# Reworking a Nanobody Surface Against a Cyclic-AMP-Binding Domain

Our target is the cAMP-binding domain of CRP or a regulatory subunit of cAMP-dependent protein kinases, from Marinilabiliales.

Target sequence, numbered from its first residue: MEDFSVLFSYFEKIGNRKLTDTEKAEIVSVFRKETFNKKQRIFNAGDENTRHYYIEKGLLRMYIIDQSGKEFNLLFGKERQWLGDLGTPATTSYYLEAVEKTTVFSISESAFAAIMSKYTELSSNIRRSYIFLQKRFVAILSKTAEENYEELLNNDPDLVQRLPQYHISSYLGVTPVFLSKIIAKKARKRD

Starting nanobody, numbered the same way, straight along the chain: QVQLVESGGGLAQAGGSLRLSCAASGRTSDNTLMAWFRQPPGKEREFVAAGFWSIGLTYYADSVKGRFTISRDNAKNTVYLQMNSLKPEDTAVYYCAALSLFGTSDEERLVYWGQGTQVTVSS

Here is the predicted structure of the unmutated complex.
């Protein structure tokens, strides 16, 4: 039997109430528990009707690729976070990939819309992720890469520890060599 | 490489409106983040507005929310800043910026800047 307790706890927290057995059965009927291996691609740009993902354990990245194959990491998702194409288009412009072995609860776009209509607090929770993305773009435009790295390290040191440096450099929009210089400079200052 | 040219600056009265244009030449895409910054007299450059249209994102500094609107005309490769309800505090040189998320070499700049356009708002 698949364990949905993490997902039930999430819905109970946002609704501030216990779920009935009927509601639990409804949730189990529309969500799929899935496991992705490290580096497994979950969806690709051009895919239709991509799903939304609530992360039980692990780490996902959502990114875009240019014509030369260079990647830019837009968002990361880890435990108890949602990730997916929140713009809800028929086709996605993004890639979604597991950075480490990851277990999720996935839901179709149509079932997601129905669930959001029933659990209106879910809609507010998703909007907070959108606001975070806005703040991220402003920071990239207005701050140095060193300042952006410092903020990432201060705000989410777990994420920095779990990610390979080339994913961090792609997230900051700098080369791995440049990121190495930032890290070395900060190590000297701590001495 | 991207080159940016701002236009549409000038004199306005408090409460008036101006529309700034930023024409981009060279390669841009929906994956290019476009922004407006301004430098008031004797002050450091500050953020005004940004757009990243591939994901439908726009964002504004608190000081301009509800008064300024950023928009894009993809056919003309041009970004606009509609400035309404202008205040003397909005007096500044306005700069367009583009963030190229994808360099073609290790030396590609992440941010390209225009030369700026003067906006003066009299009280």
């Amino acid at each position: 039997m698949e364990d949905f307790s993490v997902l039930f706890s999430y819905f109970e927290k946002i609704g501030n109430r216990k779920l009935t057995d009927t509601e639990k059965a409804e949730i189990v009927s529309v969500f799929r528990k899935e496991t992705f291996n490290k580096k497994q691609r979950i969806f690709n740009a051009g895919d239709e009707n991509t799903r939304h993902y609530y992360i039980e354990k692990g780490l996902l990245r959502m990114y875009i690729i240019d014509q030369s194959g260079k990647e830019f990491n837009l968002l990361f998702g880890k435990e108890r976070q949602w990730l997916g194409d929140l713009g809800t288009p028929a086709t996605t412009s993004y890639y979604l990939e597991a950075v480490e072995k990851t277990t999720v609860f996935s839901i179709s776009e149509s079932a997601f819309a129905a669930i959001m209509s029933k659990y209106t607090e879910l809609s507010s929770n998703i909007r907070r992720s959108y606001i975070f993305l806005q703040k991220r773009f402003v920071a990239i435009l207005s701050k140095t890469a060193e300042e952006n790295y410092e903020e990432l390290l201060n705000n989410d040191p777990d994420l920095v520890q779990r990610l390979p440096q080339y994913h961090i450099s792609s997230y900051l929009g700098v080369t791995p060599v440049f990121l190495s210089k930032i890290i070395a400079k900060k190590a000297r200052k701590r001495d | 490489q991207v080159q940016l040219v701002e236009s549409g600056g000038g004199l306005a009265q408090a409460g008036g409106s101006l529309r700034l244009s930023c024409a981009a030449s060279g390669r841009t895409s929906d994956n290019t983040l476009m922004a407006w910054f301004r430098q008031p007299p004797g002050k450091e450059r500050e953020f005004v507005a940004a757009g990243f249209w591939s994901i439908g994102l726009t964002y504004y500094a608190d000081s301009v929310k509800g008064r300024f609107t950023i928009s894009r005309d993809n056919a003309k490769n041009t970004v606009y800043l509609q400035m309404n309800s202008l205040k003397p505090e909005d007096t500044a040189v306005y700069y367009c910026a583009a963030l190229s998320l994808f360099g073609t070499s290790d030396e590609e700049r992440l941010v390209y800047w225009g030369q700026g356009t003067q906006v003066t708002v009299s009280s």

Every structure and every binding outcome here is computed, not measured, so experiments could disagree.

## 1. S105L + L110A

Both replacements sit in CDR3, the third binding loop. In the parent sequence, meaning the best design so far, S105 has no steady contact with the target, while L110 rests against the target's G173. Benchmarked against that parent, the S105L + L110A variant is predicted to rank far lower for binding. The parent stands.

The model cannot settle on a reliable placement for this variant, so there are no new contacts to read. Alanine is smaller than leucine, so lost contact at G173 may contribute, but the two replacements can't be separated.

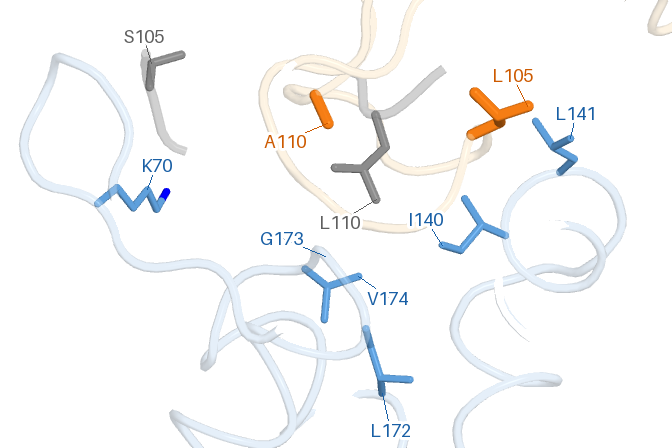
Close-up of S105L + L110A, old side chains gray and new ones orange, with target residues including I140, L141, L172 and G173 in blue. Only one of the repeated predictions is pictured each time, with dashes for its possible hydrogen bonds; the description keeps to bonds found in a majority of the models.

## 2. L57F + T104R

L57 is in CDR2 and touches nothing steadily. T104, in CDR3, only comes near the target's K70. The binder is changed by L57F + T104R, and what follows for binding, in the model, is a large enhancement. Both replacements carry forward.

F57 now lies against L133, Q134 and F137 on a target helix, and R104 forms a salt bridge with the target's D66. Elsewhere, I55 gains contact with S93, D106 hydrogen-bonds to T175, and E108 hydrogen-bonds to the backbone of A145. A flat aromatic ring beside F137 and opposite charges at D66 both make chemical sense, but this pair doesn't tell us which matters more.

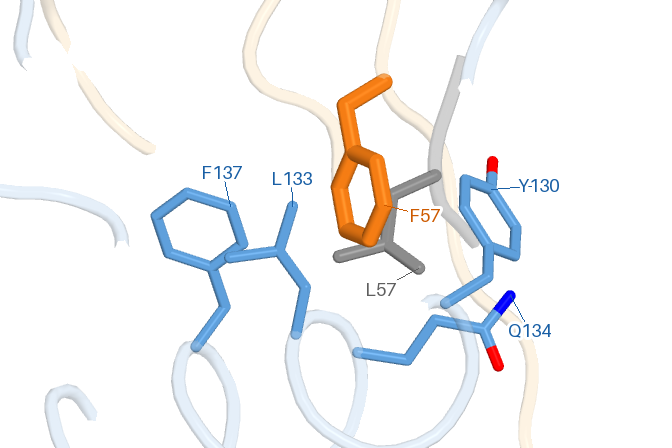
Close-up of L57F beside the target's Y130, L133, Q134 and F137.

## 3. N31G + T58E

N31, in CDR1, hovers near the target's D66 and Q67. T58, in CDR2, hovers near Y130 and Q134. In silico, N31G + T58E should leave affinity for the target about where it was. The parent sequence is kept.

G31 has no steady contact, and E58 stays as loosely placed as T58 was. Neither old side chain is doing much at the interface, which probably explains why so little changes.

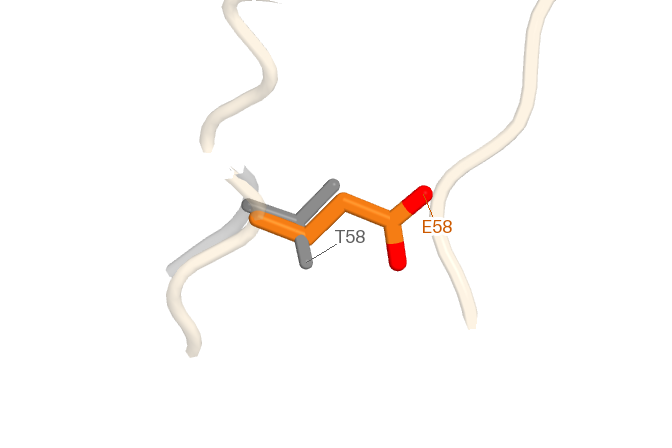
Close-up of T58E, with no target residue close enough to be drawn.

## 4. S54G + S105D

S54, in CDR2, sits loosely near the target's I64 and S93. S105 now makes a hydrogen bond from its backbone to T175. A change is made to the binder: S54G + S105D. The predicted outcome for binding is about even, and the parent is retained.

There is plenty of movement underneath. G54 makes a backbone hydrogen bond to S93. D105 hydrogen-bonds to T175, touches V177, and bonds through its backbone to K181. N31 and F102 also pick up contacts, but F37 loses L141, F47 trades V138 for L141, and I55 loses S93. The likely reading is that gains and losses roughly cancel.

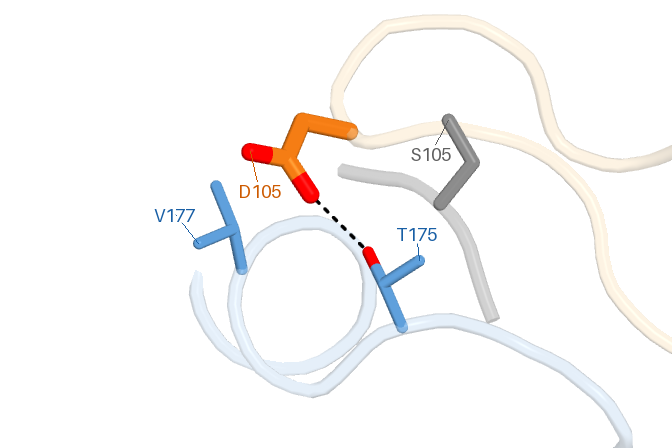
Close-up of S105D near the target's T175 and V177, with the old binder laid onto the new pose.

## 5. F57M

This variant tests position 57 alone. F57 lies against the target's L133, Q134 and F137. F57M, within the binding region of the binder, is predicted to disfavor binding strongly. F57 stays.

M57 keeps L133 and reaches Y130, but loses Q134 and F137. Around it, N31 gains D66, while I55 loses S93, F102 loses I65, and D106 loses its hydrogen bond to T175. Methionine is greasy but not aromatic, so the ring itself appears to matter here.

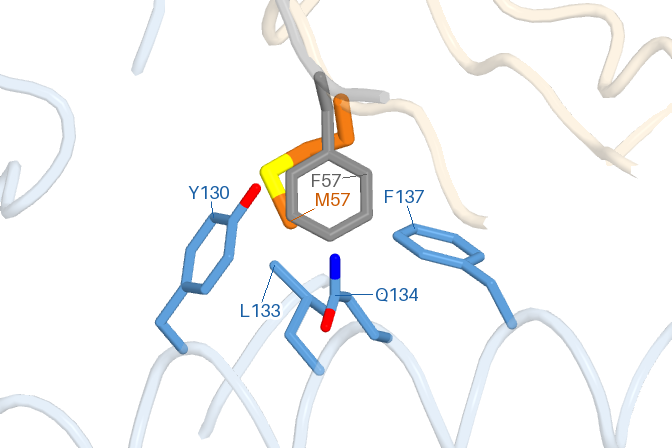
Close-up of F57M beside the target's Y130, L133, Q134 and F137.

## 6. Y59L + L101I

Y59, in CDR2, packs against the target's Q134 and V138. L101, in CDR3, reaches F72, F137 and I140. Y59L + L101I is predicted to weaken binding, by a plain margin rather than a huge one. The parent sequence holds.

L59 touches Q134 and F137, but I101 keeps only F72. I55 also loses F137, and F57 loses Q134. All the side chains involved are hydrophobic or largely so, which suggests that shape counts as well as greasiness. The pair leaves the blame shared.

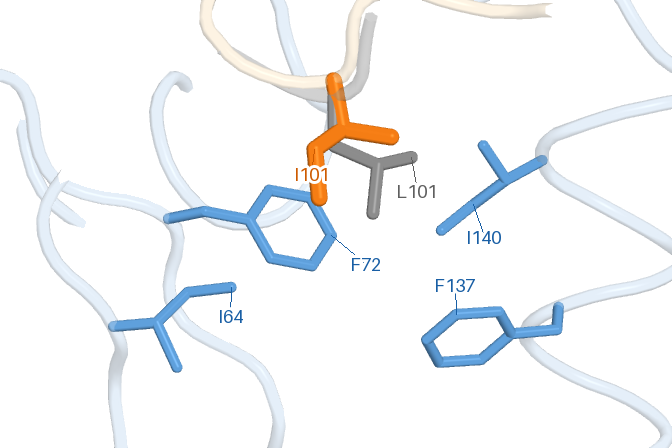
Close-up of L101I near the target's I64, F72, F137 and I140.

## 7. I55W + R109G

I55, in CDR2, nestles against the target's S93, Y94 and F137. R109, in CDR3, uses its side chain to hydrogen-bond the backbone of I140, K143 and L172, and also lies along I140, G173 and V174. Benchmarked against the running best, the I55W + R109G variant is predicted to rank far lower for binding. Neither replacement is kept.

No trustworthy placement emerges. Glycine has no side chain, so it can't replace what R109 does, and that is a likely part of the loss. Tryptophan's extra bulk may add to it.

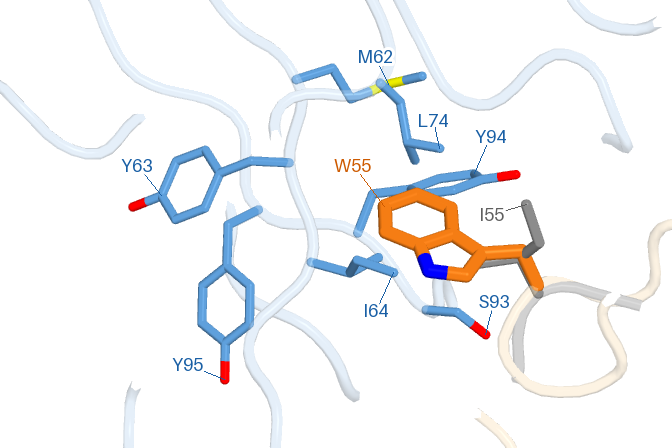
Close-up of I55W, laid onto the earlier design's pose, near target residues including I64, L74, S93 and Y94.

## 8. L33E + Y59A

L33, in CDR1, packs on the target's F137 and L141, and Y59 covers Q134 and V138. The binder is changed by L33E + Y59A. What follows for binding is, by prediction, a severe impairment. We return to the parent.

Neither E33 nor A59 has a steady target contact. I55 gains I64, while F52 loses that same residue and D106 loses V177. A charged side chain suits a greasy patch poorly, and alanine is too small to fill tyrosine's space; either could be responsible.

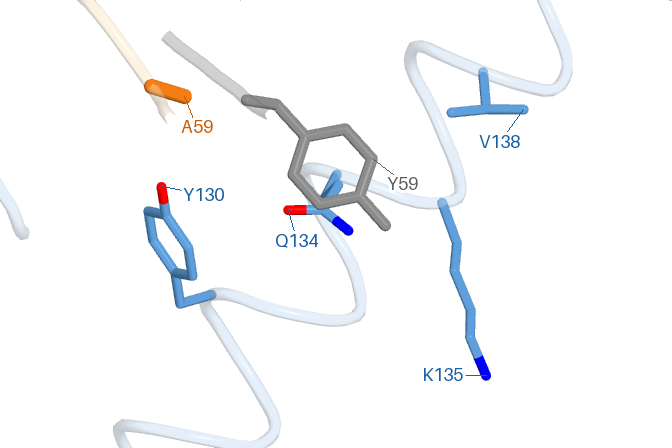
Close-up of Y59A near the target's Y130, Q134, K135 and V138.

## 9. A35S + D106Y

A35, in CDR1, just grazes the target's L141. D106, in CDR3, hydrogen-bonds to T175, touches V177, and makes a backbone hydrogen bond to K181. In silico, A35S + D106Y should lower affinity for the target drastically. The parent remains.

The model gives no dependable pose, so contacts can't explain the drop. Tyrosine is much bulkier than aspartate, and crowding at 106 is one possibility, though A35S is there too.

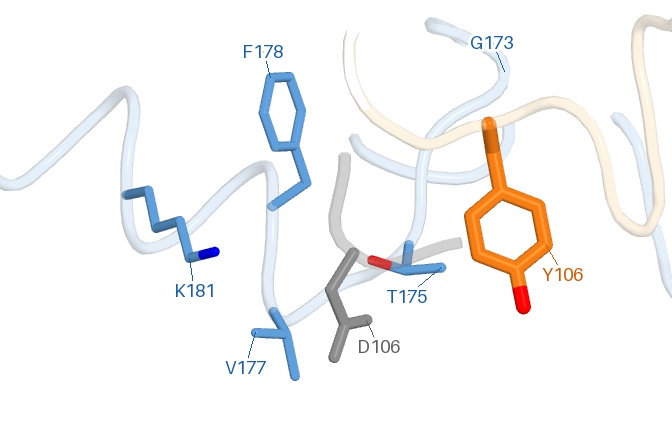
Close-up of D106Y, laid onto the earlier design's pose, near the target's G173, T175, V177, F178 and K181.

## 10. L33Q + Y59R

These are the positions from trial 8, with different chemistry. L33 still packs on the target's F137 and L141, and Y59 on Q134 and V138. A change is made to the binder: L33Q + Y59R. The predicted outcome for binding is a steep decline, so the parent sequence is unchanged.

Again the placement is unreliable. Q33 is polar and R59 is charged, and both replace side chains that lie against hydrophobic residues, which probably hurts. We can't apportion the damage.

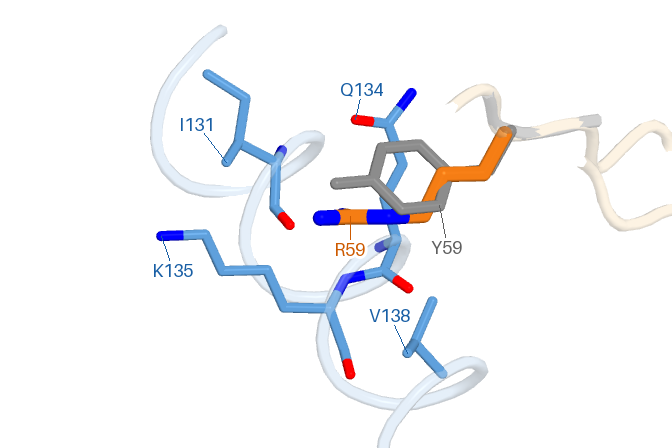
Close-up of Y59R, laid onto the earlier design's pose, near the target's I131, Q134, K135 and V138.

## 11. F57M + T58N

F57 packs on the target's L133, Q134 and F137, with T58 loosely near Y130 and Q134. F57M + T58N, within the binding region of the binder, is predicted to disfavor binding heavily. Both are dropped.

The whole pose shifts. M57 now meets Y94 and F137, and N58 has no steady contact. N31 gains a hydrogen bond and packing at D66, and F37 gains V138, but I55 loses S93, Y94 and F137. F57M was costly by itself, so losing the ring is again a likely cause; T58N's share is unknown.

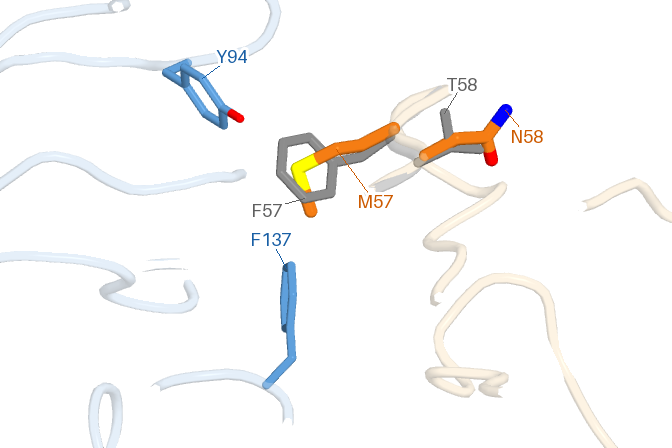
Close-up of F57M + T58N near the target's Y94 and F137, with the old binder laid onto the new pose.

## 12. Y59F

One replacement, and a small one: the ring stays and the hydroxyl goes. Y59 packs on the target's Q134 and V138. Y59F is predicted to improve binding, and F59 joins the parent sequence.

F59 keeps Q134 and V138 and adds F137. Without its polar hydroxyl, the ring is probably better suited to these hydrophobic neighbors.

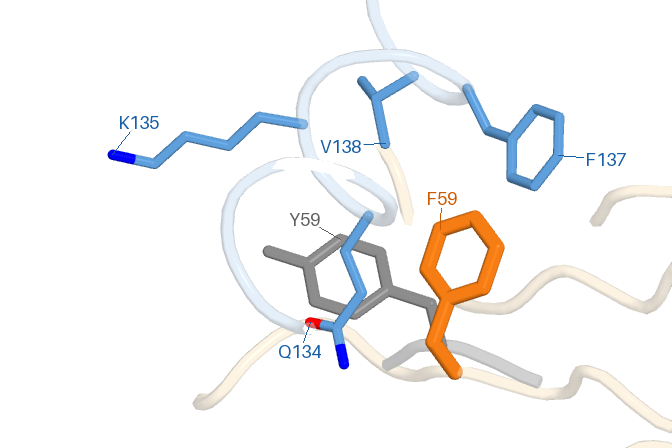
Close-up of Y59F near the target's Q134, K135, F137 and V138.

## 13. F102Y + S105L

F102, in CDR3, touches a broad stretch of the target: I64, I65, D66, K70, E71 and F72. S105 offers a backbone hydrogen bond to T175. Benchmarked against the running best, the F102Y + S105L variant is predicted to rank far lower for binding. The parent keeps F102 and S105.

Y102 is left with a hydrogen bond to Q67, and L105 merely approaches T175. L101 loses F137, R104 loses K70, and E108 loses T144. Giving up F102's wide hydrophobic contact is a plausible cause, but S105L may share it.

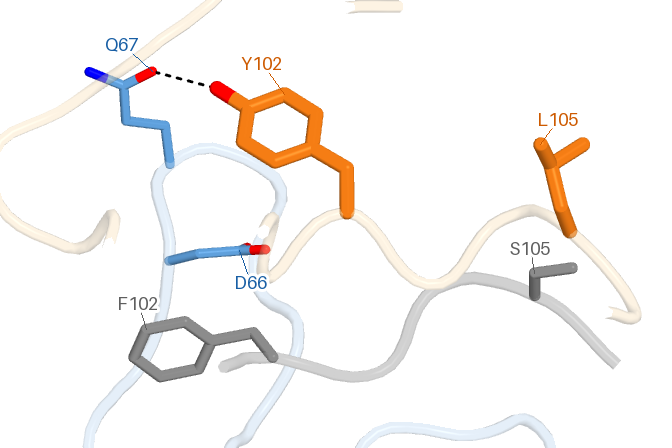
Close-up of F102Y + S105L near the target's D66 and Q67, with the old binder laid onto the new pose.

## 14. I55T + R109D

I55 currently packs on the target's L74 and Y94. R109 still hydrogen-bonds the backbone of I140, K143 and L172 and lies on I140. The binder is changed by I55T + R109D, and what follows for binding is a large predicted impairment. The parent is untouched.

No firm pose results. Aspartate is shorter than arginine and carries the opposite charge, so it is unlikely to recover those bonds. Threonine is also less greasy than isoleucine.

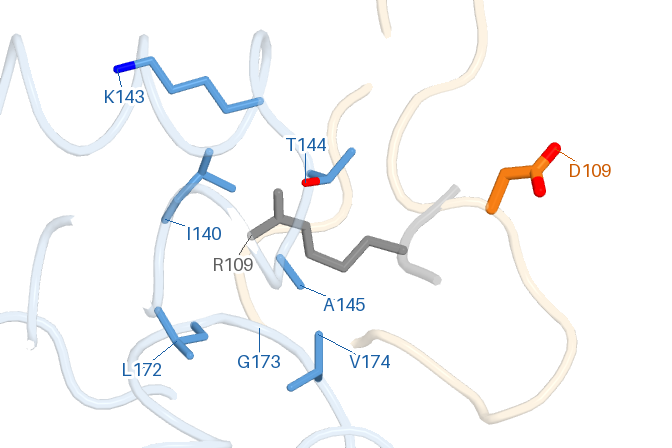
Close-up of R109D, laid onto the earlier design's pose, near target residues including I140, K143, L172 and G173.

## 15. L99W

L99, in CDR3, packs on the target's I140 and L141. In silico, L99W should not noticeably alter affinity for the target. L99 therefore stays.

W99 holds I140 and swaps L141 for F72. L101 gains D66 but loses F137, while F102 loses I64 and I65. Tryptophan is larger, yet its new contact appears to come at its neighbors' expense.

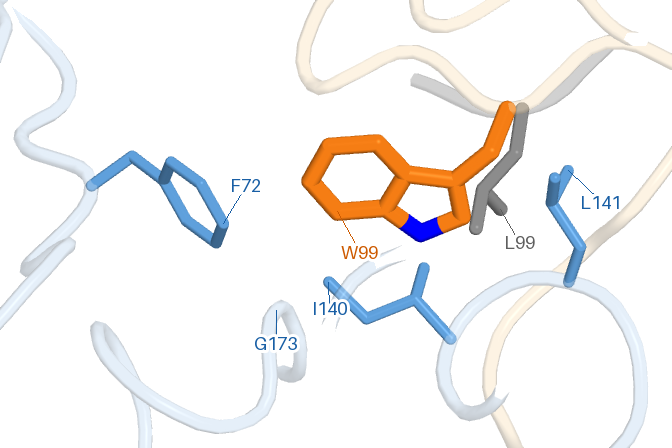
Close-up of L99W near the target's F72, I140, L141 and G173.

## 16. F52V + L99R

F52, in CDR2, packs on the target's I64, and L99 on I140 and L141. A change is made to the binder: F52V + L99R. The predicted outcome for binding is an improvement, and both replacements enter the parent sequence.

V52 now meets F137. R99's side chain hydrogen-bonds the backbone of I140, L172 and G173, and packs on I140 and G173. R104 loses K70 and E108 loses T144. Arginine's long, polar side chain plausibly helps by reaching those backbone groups, though F52V could contribute too.

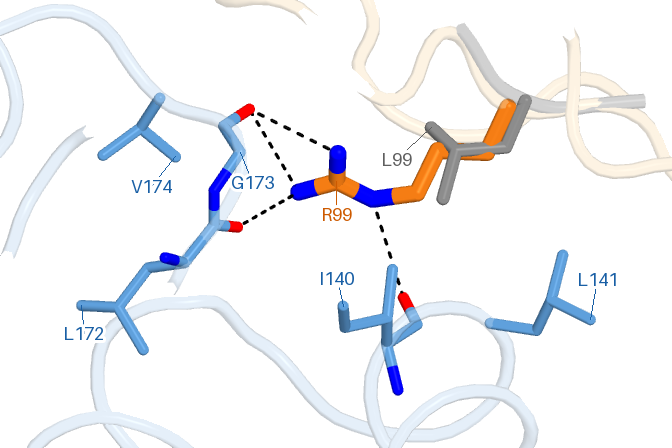
Close-up of L99R near the target's I140, L141, L172, G173 and V174.

## 17. I55N + F102Y

I55 packs on the target's S93 and Y94, and F102 still spans I64 through F72. I55N + F102Y, within the binding region of the binder, is predicted to disfavor binding strongly. The parent stays as it is.

The pose shifts. N55 hydrogen-bonds the backbone of I65, and Y102 touches only K70 and G173. N31, L33 and F57 each gain a contact, but S54 loses its backbone bond to S93, and F57 loses Y130 and L133. Two hydrophobic side chains become more polar at once, which likely costs more than the new hydrogen bond returns.

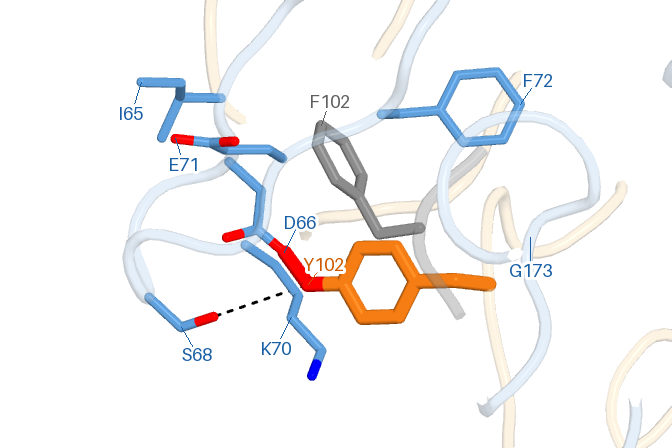
Close-up of F102Y near target residues including I65, D66, K70, F72 and G173.

## 18. S105T + D106Q

S105 sits loosely by the target's T175, and D106 forms a salt bridge with K181. S105T + D106Q is predicted to have no clear effect on binding, so the parent sequence is kept.

T105 remains loosely placed, and Q106 has no steady contact. Glutamine is neutral, so the salt bridge is gone, yet the prediction hardly moves. The contacts don't show what compensates.

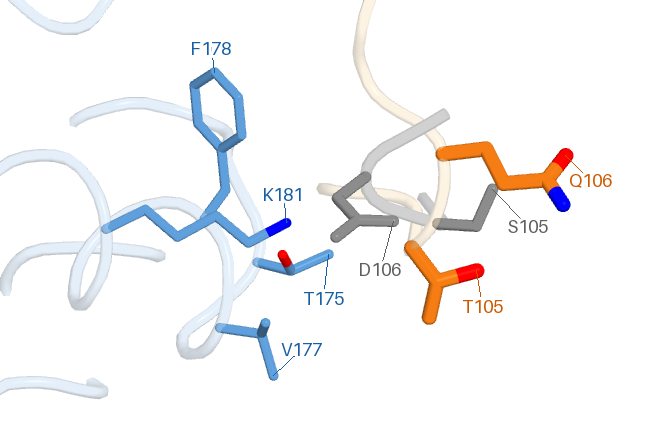
Close-up of S105T + D106Q near the target's T175, V177, F178 and K181.

## The design we end with

The overall best is the trial 16 variant, which carries F52V, L57F, Y59F, L99R and T104R. It is predicted to bind far better than the starting nanobody.

Final nanobody sequence: QVQLVESGGGLAQAGGSLRLSCAASGRTSDNTLMAWFRQPPGKEREFVAAGVWSIGFTFYADSVKGRFTISRDNAKNTVYLQMNSLKPEDTAVYYCAARSLFGRSDEERLVYWGQGTQVTVSS

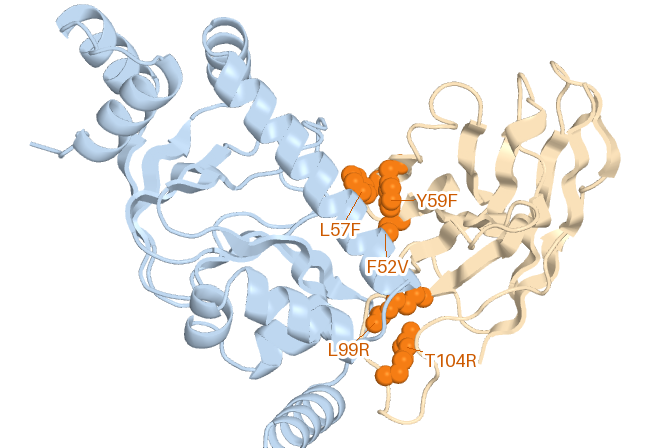
The whole final complex, target pale blue and binder pale orange, with the side chains that differ from the start as orange spheres.

## What this target wants from a binder

The predictions favor a greasy, ring-rich surface against the target helix that carries L133, F137 and L141. At 57, phenylalanine is the clearest choice, since methionine fails even alone. At 59, phenylalanine beats tyrosine; leucine, alanine and arginine all appear in losing pairs. Keep L33 hydrophobic and L101 as it is, with some doubt, because their replacements were only tried alongside changes at 59.

Around the target's strand residues I64 to F72, F102 looks valuable, and I55 suits the nearby S93 and Y94. Tyrosine at 102, and tryptophan, threonine or asparagine at 55, appear only in losing pairs, so their separate costs remain uncertain.

By the target's I140, L172 and G173, the predictions favor long side chains that can hydrogen-bond to backbone. R109 is worth keeping, and R99 arrives with an improvement, though it shares that credit with V52. R104 is less certain: it came in beside F57, and in the final model it sits near the like-charged K70.

Positions 31, 54 and 58 look tolerant of the small changes tried. At 105, aspartate and threonine are accepted, while leucine appears only in losing pairs. At 106, glutamine is tolerated, but tyrosine is best avoided. Above all, avoid placing charge or extra polarity against the greasy helix, and don't assume that a bigger side chain or one more contact means better predicted binding.